Interviewer: The binder covers a largely helical surface on an acyltransferase from Cyanobacteriota, where hydrophobic side chains lie among charged and polar ones.

The target sequence is MTLHPKVNPTRRYQLACEQMPLAVYREVAAHLQQVRGVQTELIWQQSQTFDYQQSQIGGLWIEQPVDLDATEQRYLETILAFYQERYGLWVTKDPA

The starting minibinder, with two helices, is MSEEERERRKEEIIDEFIEIKVATFRELKRRGLRKMSPEEQEELLKAYLGRMSEMLDELVKILEEE

In silico complex, binder last:
């Protein structure tokens, strides 16, 4: 008999938006972290370029529960859609 | 002031501003977004995000004028 720990399964994925400024990436990440069970991390590009108008971010790493509550999922999707409307498409980085 | 220090200060100001606004969103959720219809929730969240985005854009412009 195995004691089955209660671990909520999560899925991880990476999104990128080429035109999004660093400050906006930070805002998006912060809002997403307010969605229950969601964790985010900015992935910095290893670039020698210091251009605030070009993203210094290689992507936005998101980890969320597989069974995220429908209301919380709606918040997450609304946040992402809002910034997509303003800054351009979120491109999924295929985890393979 | 070095370029590195100037950049660090800008990042700190942006972080602090974002933290204040995120705390407002957290409080909005705590106080009652969940009591609204899905349509009302979406509209309120979009209005909040719009206001936050406008304020961040202005802050960034001010910092870049240095």
């Amino acid at each position: 008999m195995t004691l089955h720990p209660k671990v909520n399964p999560t899925r991880r994925y990476q999104l990128a938006c080429e035109q999004m400024p660093l400050a906006v990436y930070r805002e998006v990440a912060a809002h997403l972290q307010q969605v229950r069970g969601v964790q985010t991390e900015l992935i910095w590009q290893q670039s020698q370029t210091f251009d605030y108008q070009q993203s210094q971010i290689g992507g936005l790493w998101i980890e969320q529960p597989v069974d995220l509550d429908a209301t919380e999922q709606r918040y997450l999707e609304t946040i992402l859609a809002f910034y997509q409307e303003r800054y351009g498409l979120w491109v999924t980085k295929d985890p393979a | 002031m070095s370029e590195e220090e100037r950049e660090r200060r800008k990042e700190e100001i942006i972080d602090e501003f974002i933290e204040i606004k995120v705390a407002t969103f957290r409080e909005l959720k705590r106080r009652g977004l969940r009591k609204m219809s899905p349509e009302e929730q979406e509209e309120l969240l979009k209005a909040y995000l719009g206001r936050m985005s406008e304020m961040l854009d202005e802050l960034v412009k001010i910092l870049e004028e240095e």

How should we read the comparisons?

Designer: All structures and binding outcomes here are computed, not measured. Each design is made from, and compared with, the best so far, the incumbent.

Interviewer: Does Y48F+L56H strengthen or weaken the complex?

Designer: It is predicted to do neither, so the incumbent stays. On binder helix 2, Phe48 still rests against target His31 but loses tyrosine's hydrogen bond. Binder His56 trades packing against target Ala23, Val24 and Glu27 for a hydrogen bond to Glu27, which also gains a salt bridge from binder Lys21. Gains and losses may cancel.

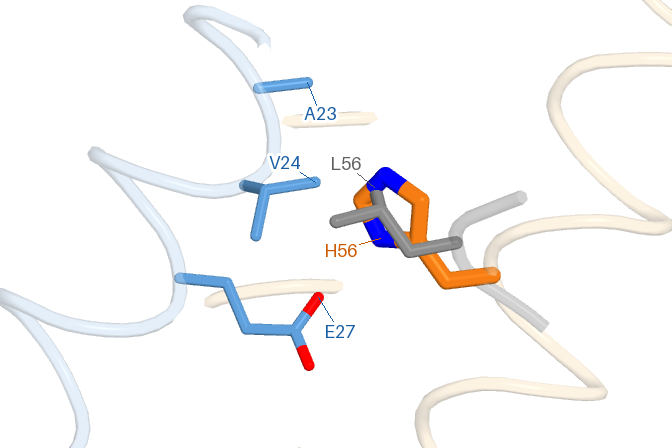
L56H beside target Ala23, Val24 and Glu27, with the old side chain gray, the new one orange and target residues blue. These views use one predicted model apiece and draw its polar contacts as dashes; the text goes by what most predictions agree on, which may be fewer bonds.

Interviewer: Should L49Y+L56R bind worse than the incumbent?

Designer: Yes, far worse in the prediction, with no reliable placement. Binder Leu49 normally lies against target His31, Ile79 and Phe82. Tyrosine may crowd that patch, and arginine may suit the other leucine's site poorly.

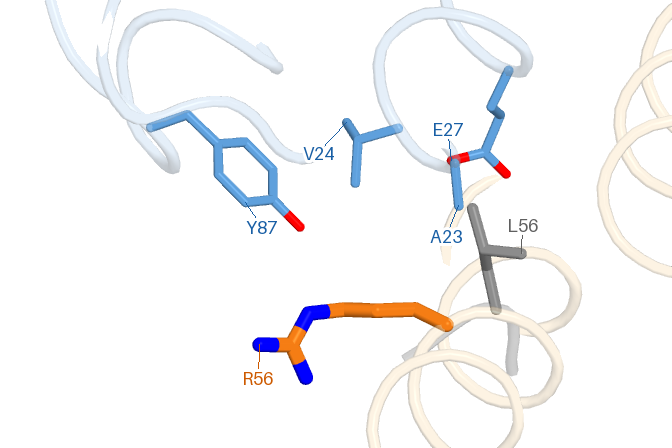
L56R overlaid on the incumbent's pose, near target Ala23, Val24, Glu27 and Tyr87.

Interviewer: Is L49Y+L56A expected to enhance or reduce affinity?

Designer: To reduce it greatly, leaving the binding mode uncertain. Alanine probably offers too little packing at binder position 56. Both designs carrying L49Y fare badly, which casts suspicion on it without isolating it.

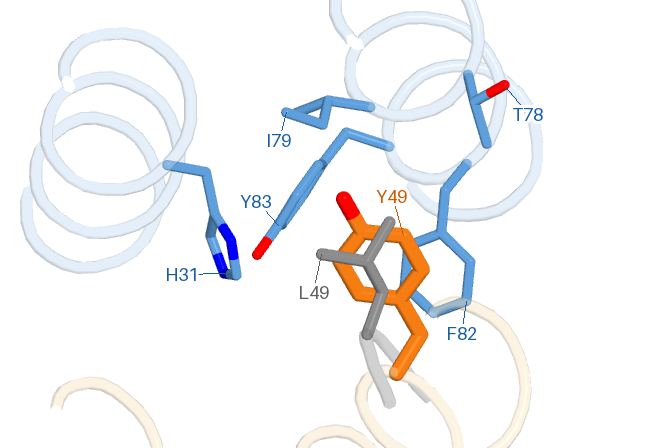
L49Y among target His31, Thr78, Ile79, Phe82 and Tyr83.

Interviewer: Is K29N+L45Q a stronger binder than the incumbent?

Designer: No, it is predicted to be weaker, and its placement is unclear. Binder Lys29 normally reaches target Glu72 and the Gln34 backbone, while binder Leu45 covers target Tyr75 and Thr78. Asparagine cannot form the salt bridge to Glu72, and glutamine is less hydrophobic than leucine; either could matter.

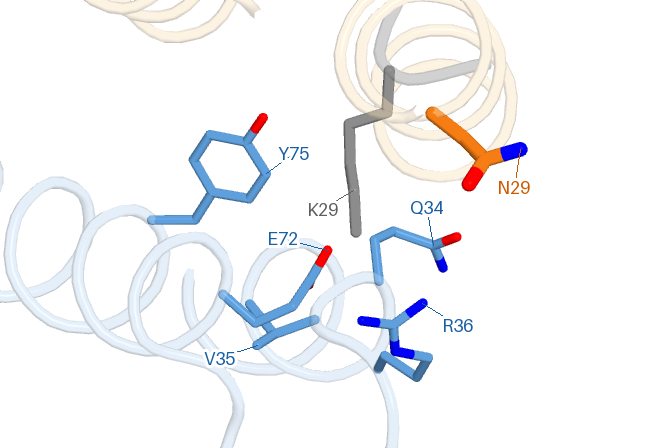
K29N overlaid on the incumbent's pose, near target Gln34, Glu72 and Tyr75.

Interviewer: Would R26N+L56Y be a step backward?

Designer: Yes, modelled binding worsens, and no dependable structure emerges. Binder Arg26, on helix 1, lies along target Gln34 and hydrogen-bonds to it. Asparagine may be too short for that, or tyrosine too bulky at binder position 56.

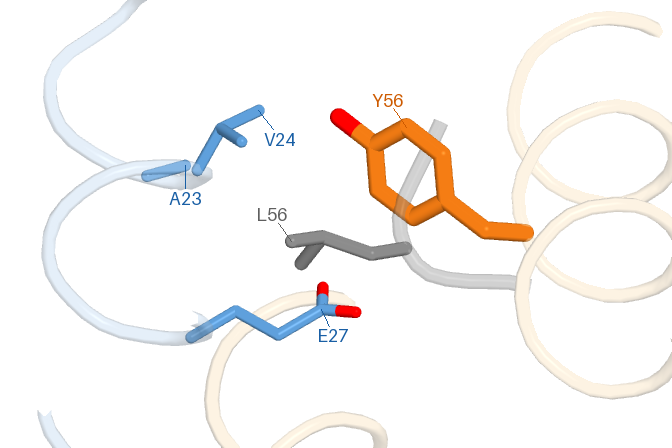
L56Y beside target Ala23, Val24 and Glu27.

Interviewer: With R26L, is binding tightened or loosened?

Designer: Loosened, by the look of the prediction, which cannot settle on a pose. Leucine offers a nonpolar surface but no side-chain hydrogen bond to target Gln34, suggesting that arginine's polar tip matters.

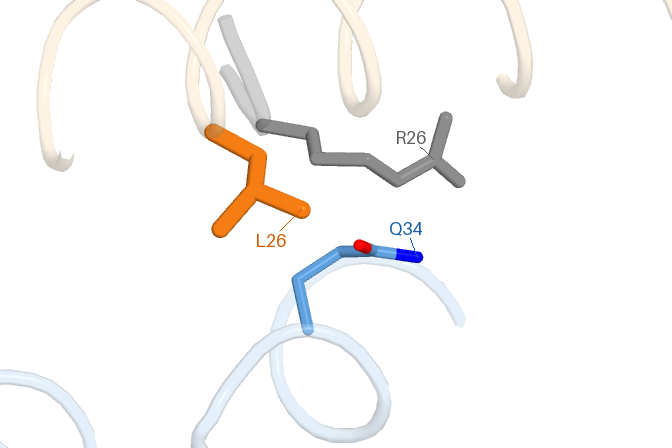
R26L beside target Gln34.

Interviewer: Does Y48A+S53F strengthen or weaken the complex?

Designer: It weakens the computed complex sharply, leaving its geometry unresolved. Alanine removes the ring and hydroxyl that meet target His31. Phenylalanine removes binder Ser53's hydrogen bond to target Arg86 and may crowd target Phe82.

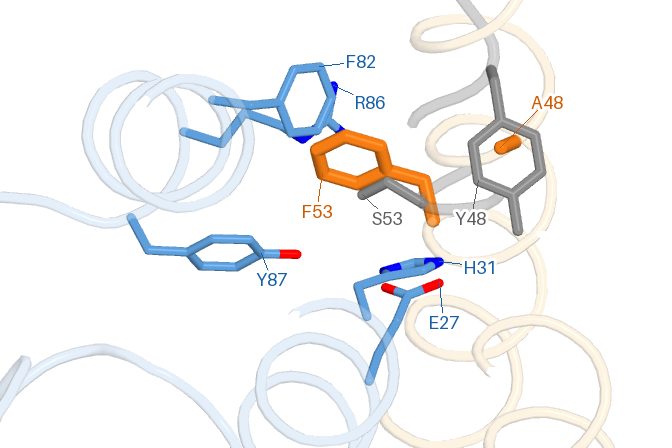
Y48A+S53F overlaid on the incumbent's pose, near target His31, Phe82 and Arg86.

Interviewer: Should G50K bind worse than the incumbent?

Designer: No, it is predicted to bind better, and becomes the incumbent. Binder Gly50, on helix 2, only grazes target Phe82, whereas lysine lies against it. Lysine's long hydrocarbon stem probably supplies packing that glycine cannot.

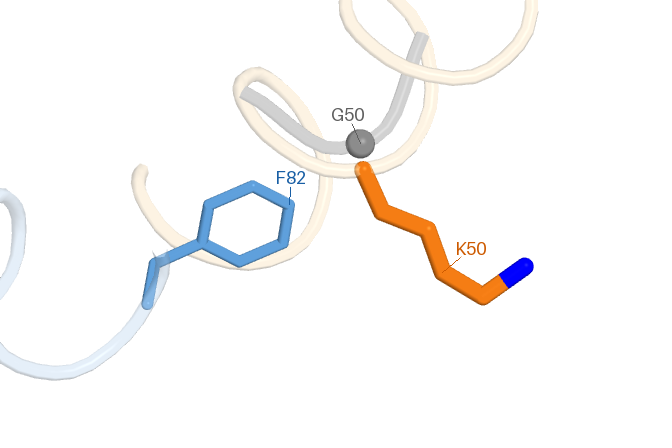
G50K beside target Phe82.

Interviewer: Is R26D+L56Y expected to enhance or reduce affinity?

Designer: A large reduction is expected, without a trustworthy pose. Aspartate lacks arginine's reach toward target Gln34 and reverses its charge, though the tyrosine may share the blame.

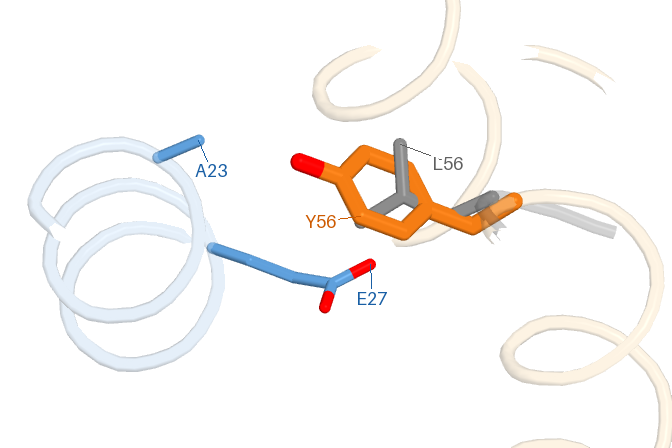
L56Y overlaid on the incumbent's pose, near target Ala23 and Glu27.

Interviewer: Is R51V a stronger binder than the incumbent?

Designer: No, it is computed to be weaker. Neither side chain keeps a steady hold on the target, so contacts don't explain this. Valine's low helix propensity might unsettle binder helix 2.

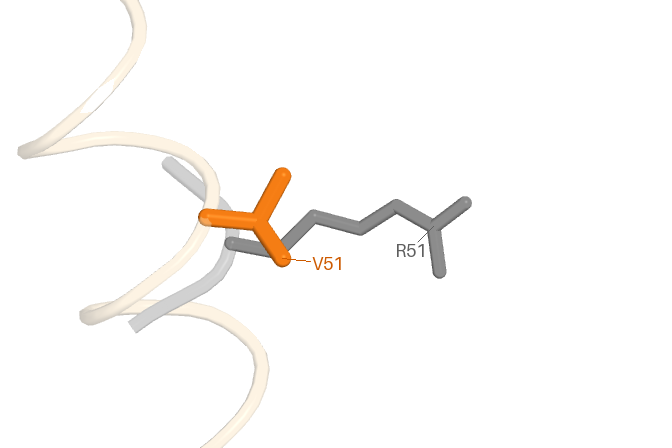
R51V, with no target residue close enough to draw.

Interviewer: Would G32I+L33Y be a step backward?

Designer: No, a predicted step forward, and both edits join G50K in the incumbent. On binder helix 1, Ile32, like the glycine, makes no lasting target contact, and Tyr33 only brushes target Tyr75, where leucine packed. The contacts don't account for the gain, though replacing glycine might steady the helix.

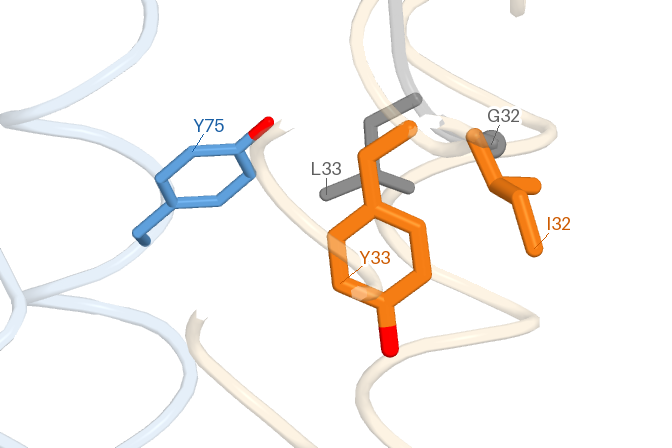
G32I+L33Y near target Tyr75.

Interviewer: With Y33P+S53R, is binding tightened or loosened?

Designer: Greatly loosened in the model, with no convincing placement. Proline may distort binder helix 1, while arginine puts a positive charge where serine hydrogen-bonds to the positive target Arg86.

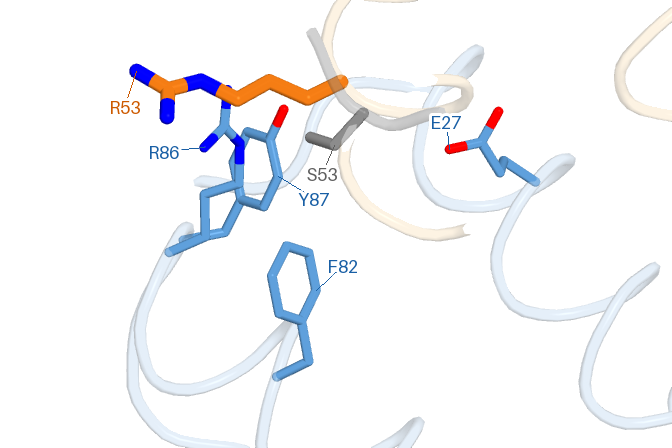
S53R overlaid on the incumbent's pose, near target Glu27, Phe82, Arg86 and Tyr87.

Interviewer: Does R26H+E54Y strengthen or weaken the complex?

Designer: It is predicted to weaken it severely, and the pose is uncertain. Histidine may fall short of target Gln34. Binder Glu54 only skims target Arg86, but losing a negative charge nearby could also cost something.

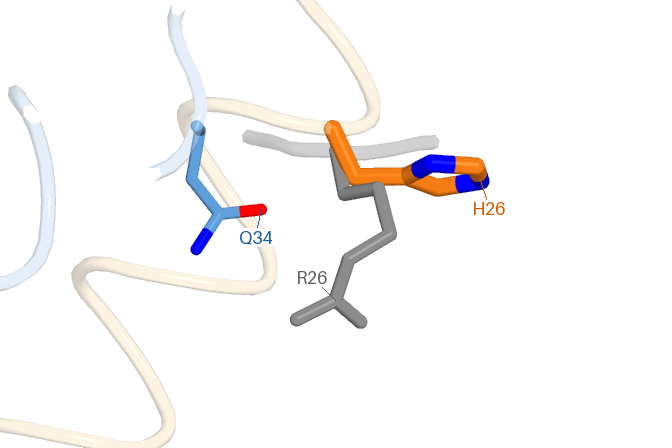
R26H overlaid on the incumbent's pose, near target Gln34.

Interviewer: Should E11Q+L56E bind worse than the incumbent?

Designer: Yes, it is expected to bind worse. Binder position 11 hardly meets the target either way. Binder Glu56, however, replaces leucine's packing with a negative charge near target Glu27, suggesting repulsion. Binder Lys50 also loses its packing against target Phe82.

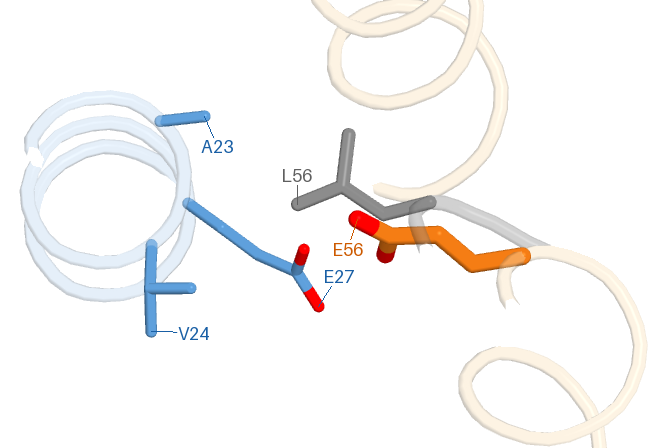
L56E beside target Ala23, Val24 and Glu27.

Interviewer: Is D57R expected to enhance or reduce affinity?

Designer: A steep reduction is expected, with no settled binding mode. Binder Asp57 forms a salt bridge with target Arg86 and a hydrogen bond to target Tyr87. Reversing its charge probably turns attraction into repulsion.

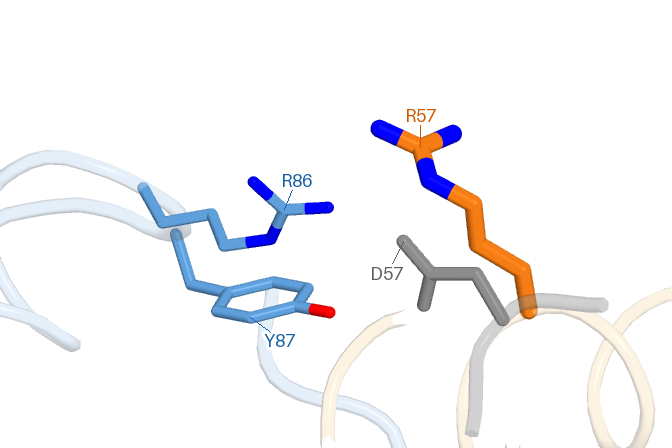
D57R overlaid on the incumbent's pose, near target Arg86 and Tyr87.

Interviewer: Is D15N+R26F a stronger binder than the incumbent?

Designer: No, it is modelled as far weaker and cannot be placed reliably. Asparagine removes the charge that pairs binder Asp15 with the target's own Arg26. Phenylalanine, replacing the binder's Arg26, cannot keep the hydrogen bond to target Gln34.

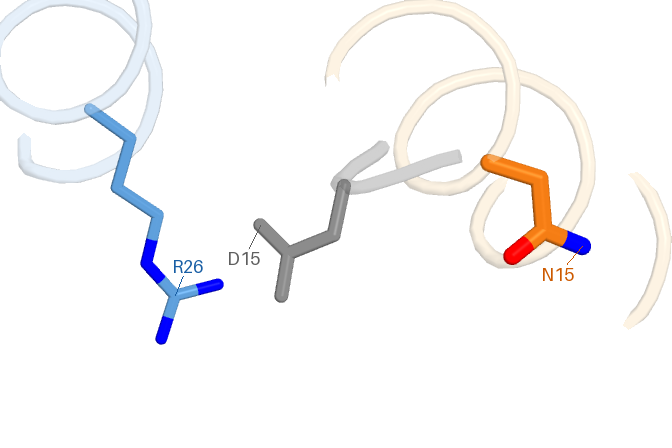
D15N overlaid on the incumbent's pose, near target Arg26.

Interviewer: Would R26H alone be a step backward?

Designer: Yes, predicted binding worsens greatly, with the pose in doubt. So this edit does harm without E54Y. Histidine can form hydrogen bonds, which suggests that arginine's length and charge also count near target Gln34.

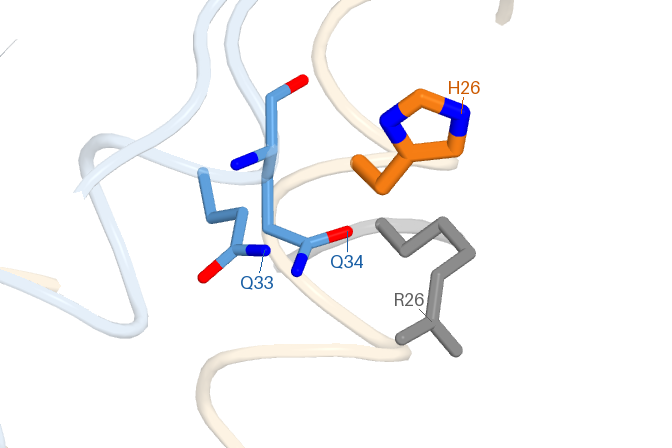
R26H overlaid on the incumbent's pose, near target Gln33 and Gln34.

Interviewer: With T24I+Y33L, is binding tightened or loosened?

Designer: Tightened, according to the prediction, making this the incumbent. Restored binder Leu33 sits against target Tyr75 again, while binder position 24 still has no consistent target contact. Binder Lys21, Phe25 and Pro38 gain packing against target Glu27, Ile79 and Arg74, respectively. The binder may seat more snugly, but neither edit can take sole credit.

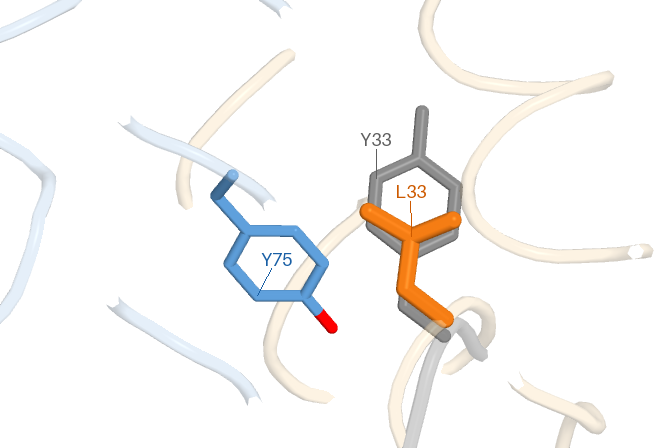
Y33L beside target Tyr75.

Interviewer: Does R26L strengthen or weaken this incumbent's complex?

Designer: It weakens the modelled complex drastically, leaving no credible pose. The accumulated edits apparently cannot make up for losing arginine's hydrogen bond to target Gln34.

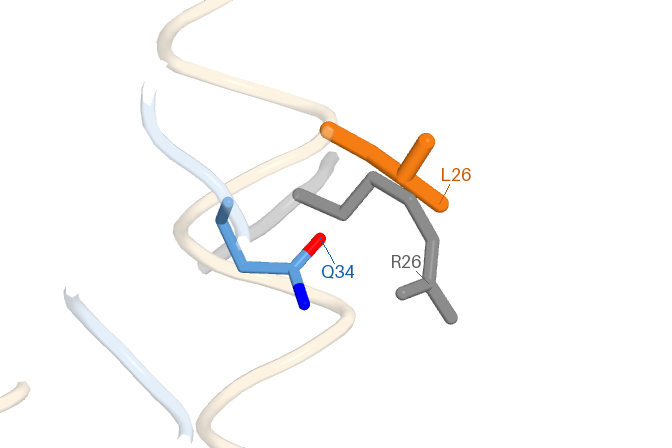
R26L overlaid on the incumbent's pose, near target Gln34.

Interviewer: Which design comes out best overall?

Designer: The one carrying T24I+G32I+G50K. It is predicted to bind far better than the start, with a confidently modelled interface.

Its sequence is MSEEERERRKEEIIDEFIEIKVAIFRELKRRILRKMSPEEQEELLKAYLKRMSEMLDELVKILEEE

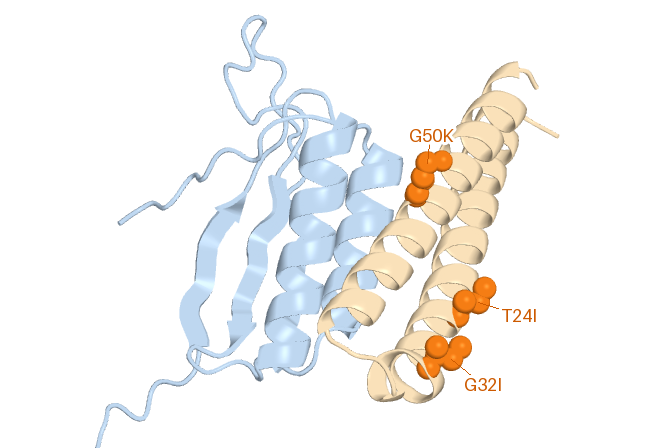
The final complex, with the target pale blue, the binder pale orange and the T24I+G32I+G50K side chains as orange spheres.

Interviewer: What does this target want from a binder?

Designer: The predictions favor a hydrophobic middle, with binder Phe25, Leu33, Leu45, Tyr48 and Leu49 covering target His31, Tyr75, Ile79 and Phe82, and binder Lys50 adding packing against that phenylalanine. Leucine suits binder position 56, although histidine is tolerated alongside Y48F.

Around that middle, they favor matched polar partners: binder Arg26 for target Gln34, binder Asp57 for target Arg86 and Tyr87, and, on less direct evidence, binder Asp15, Lys29 and Ser53 for target Arg26, Glu72 and Arg86, respectively. Isoleucines at binder positions 24 and 32 accompany gains without steady target contact.

They argue against replacing binder Arg26, reversing the charge at 57 or putting valine at 51. Paired edits also caution against bulkier side chains at binder positions 49 and 53, proline at 33 and a negative charge at 56, facing target Glu27.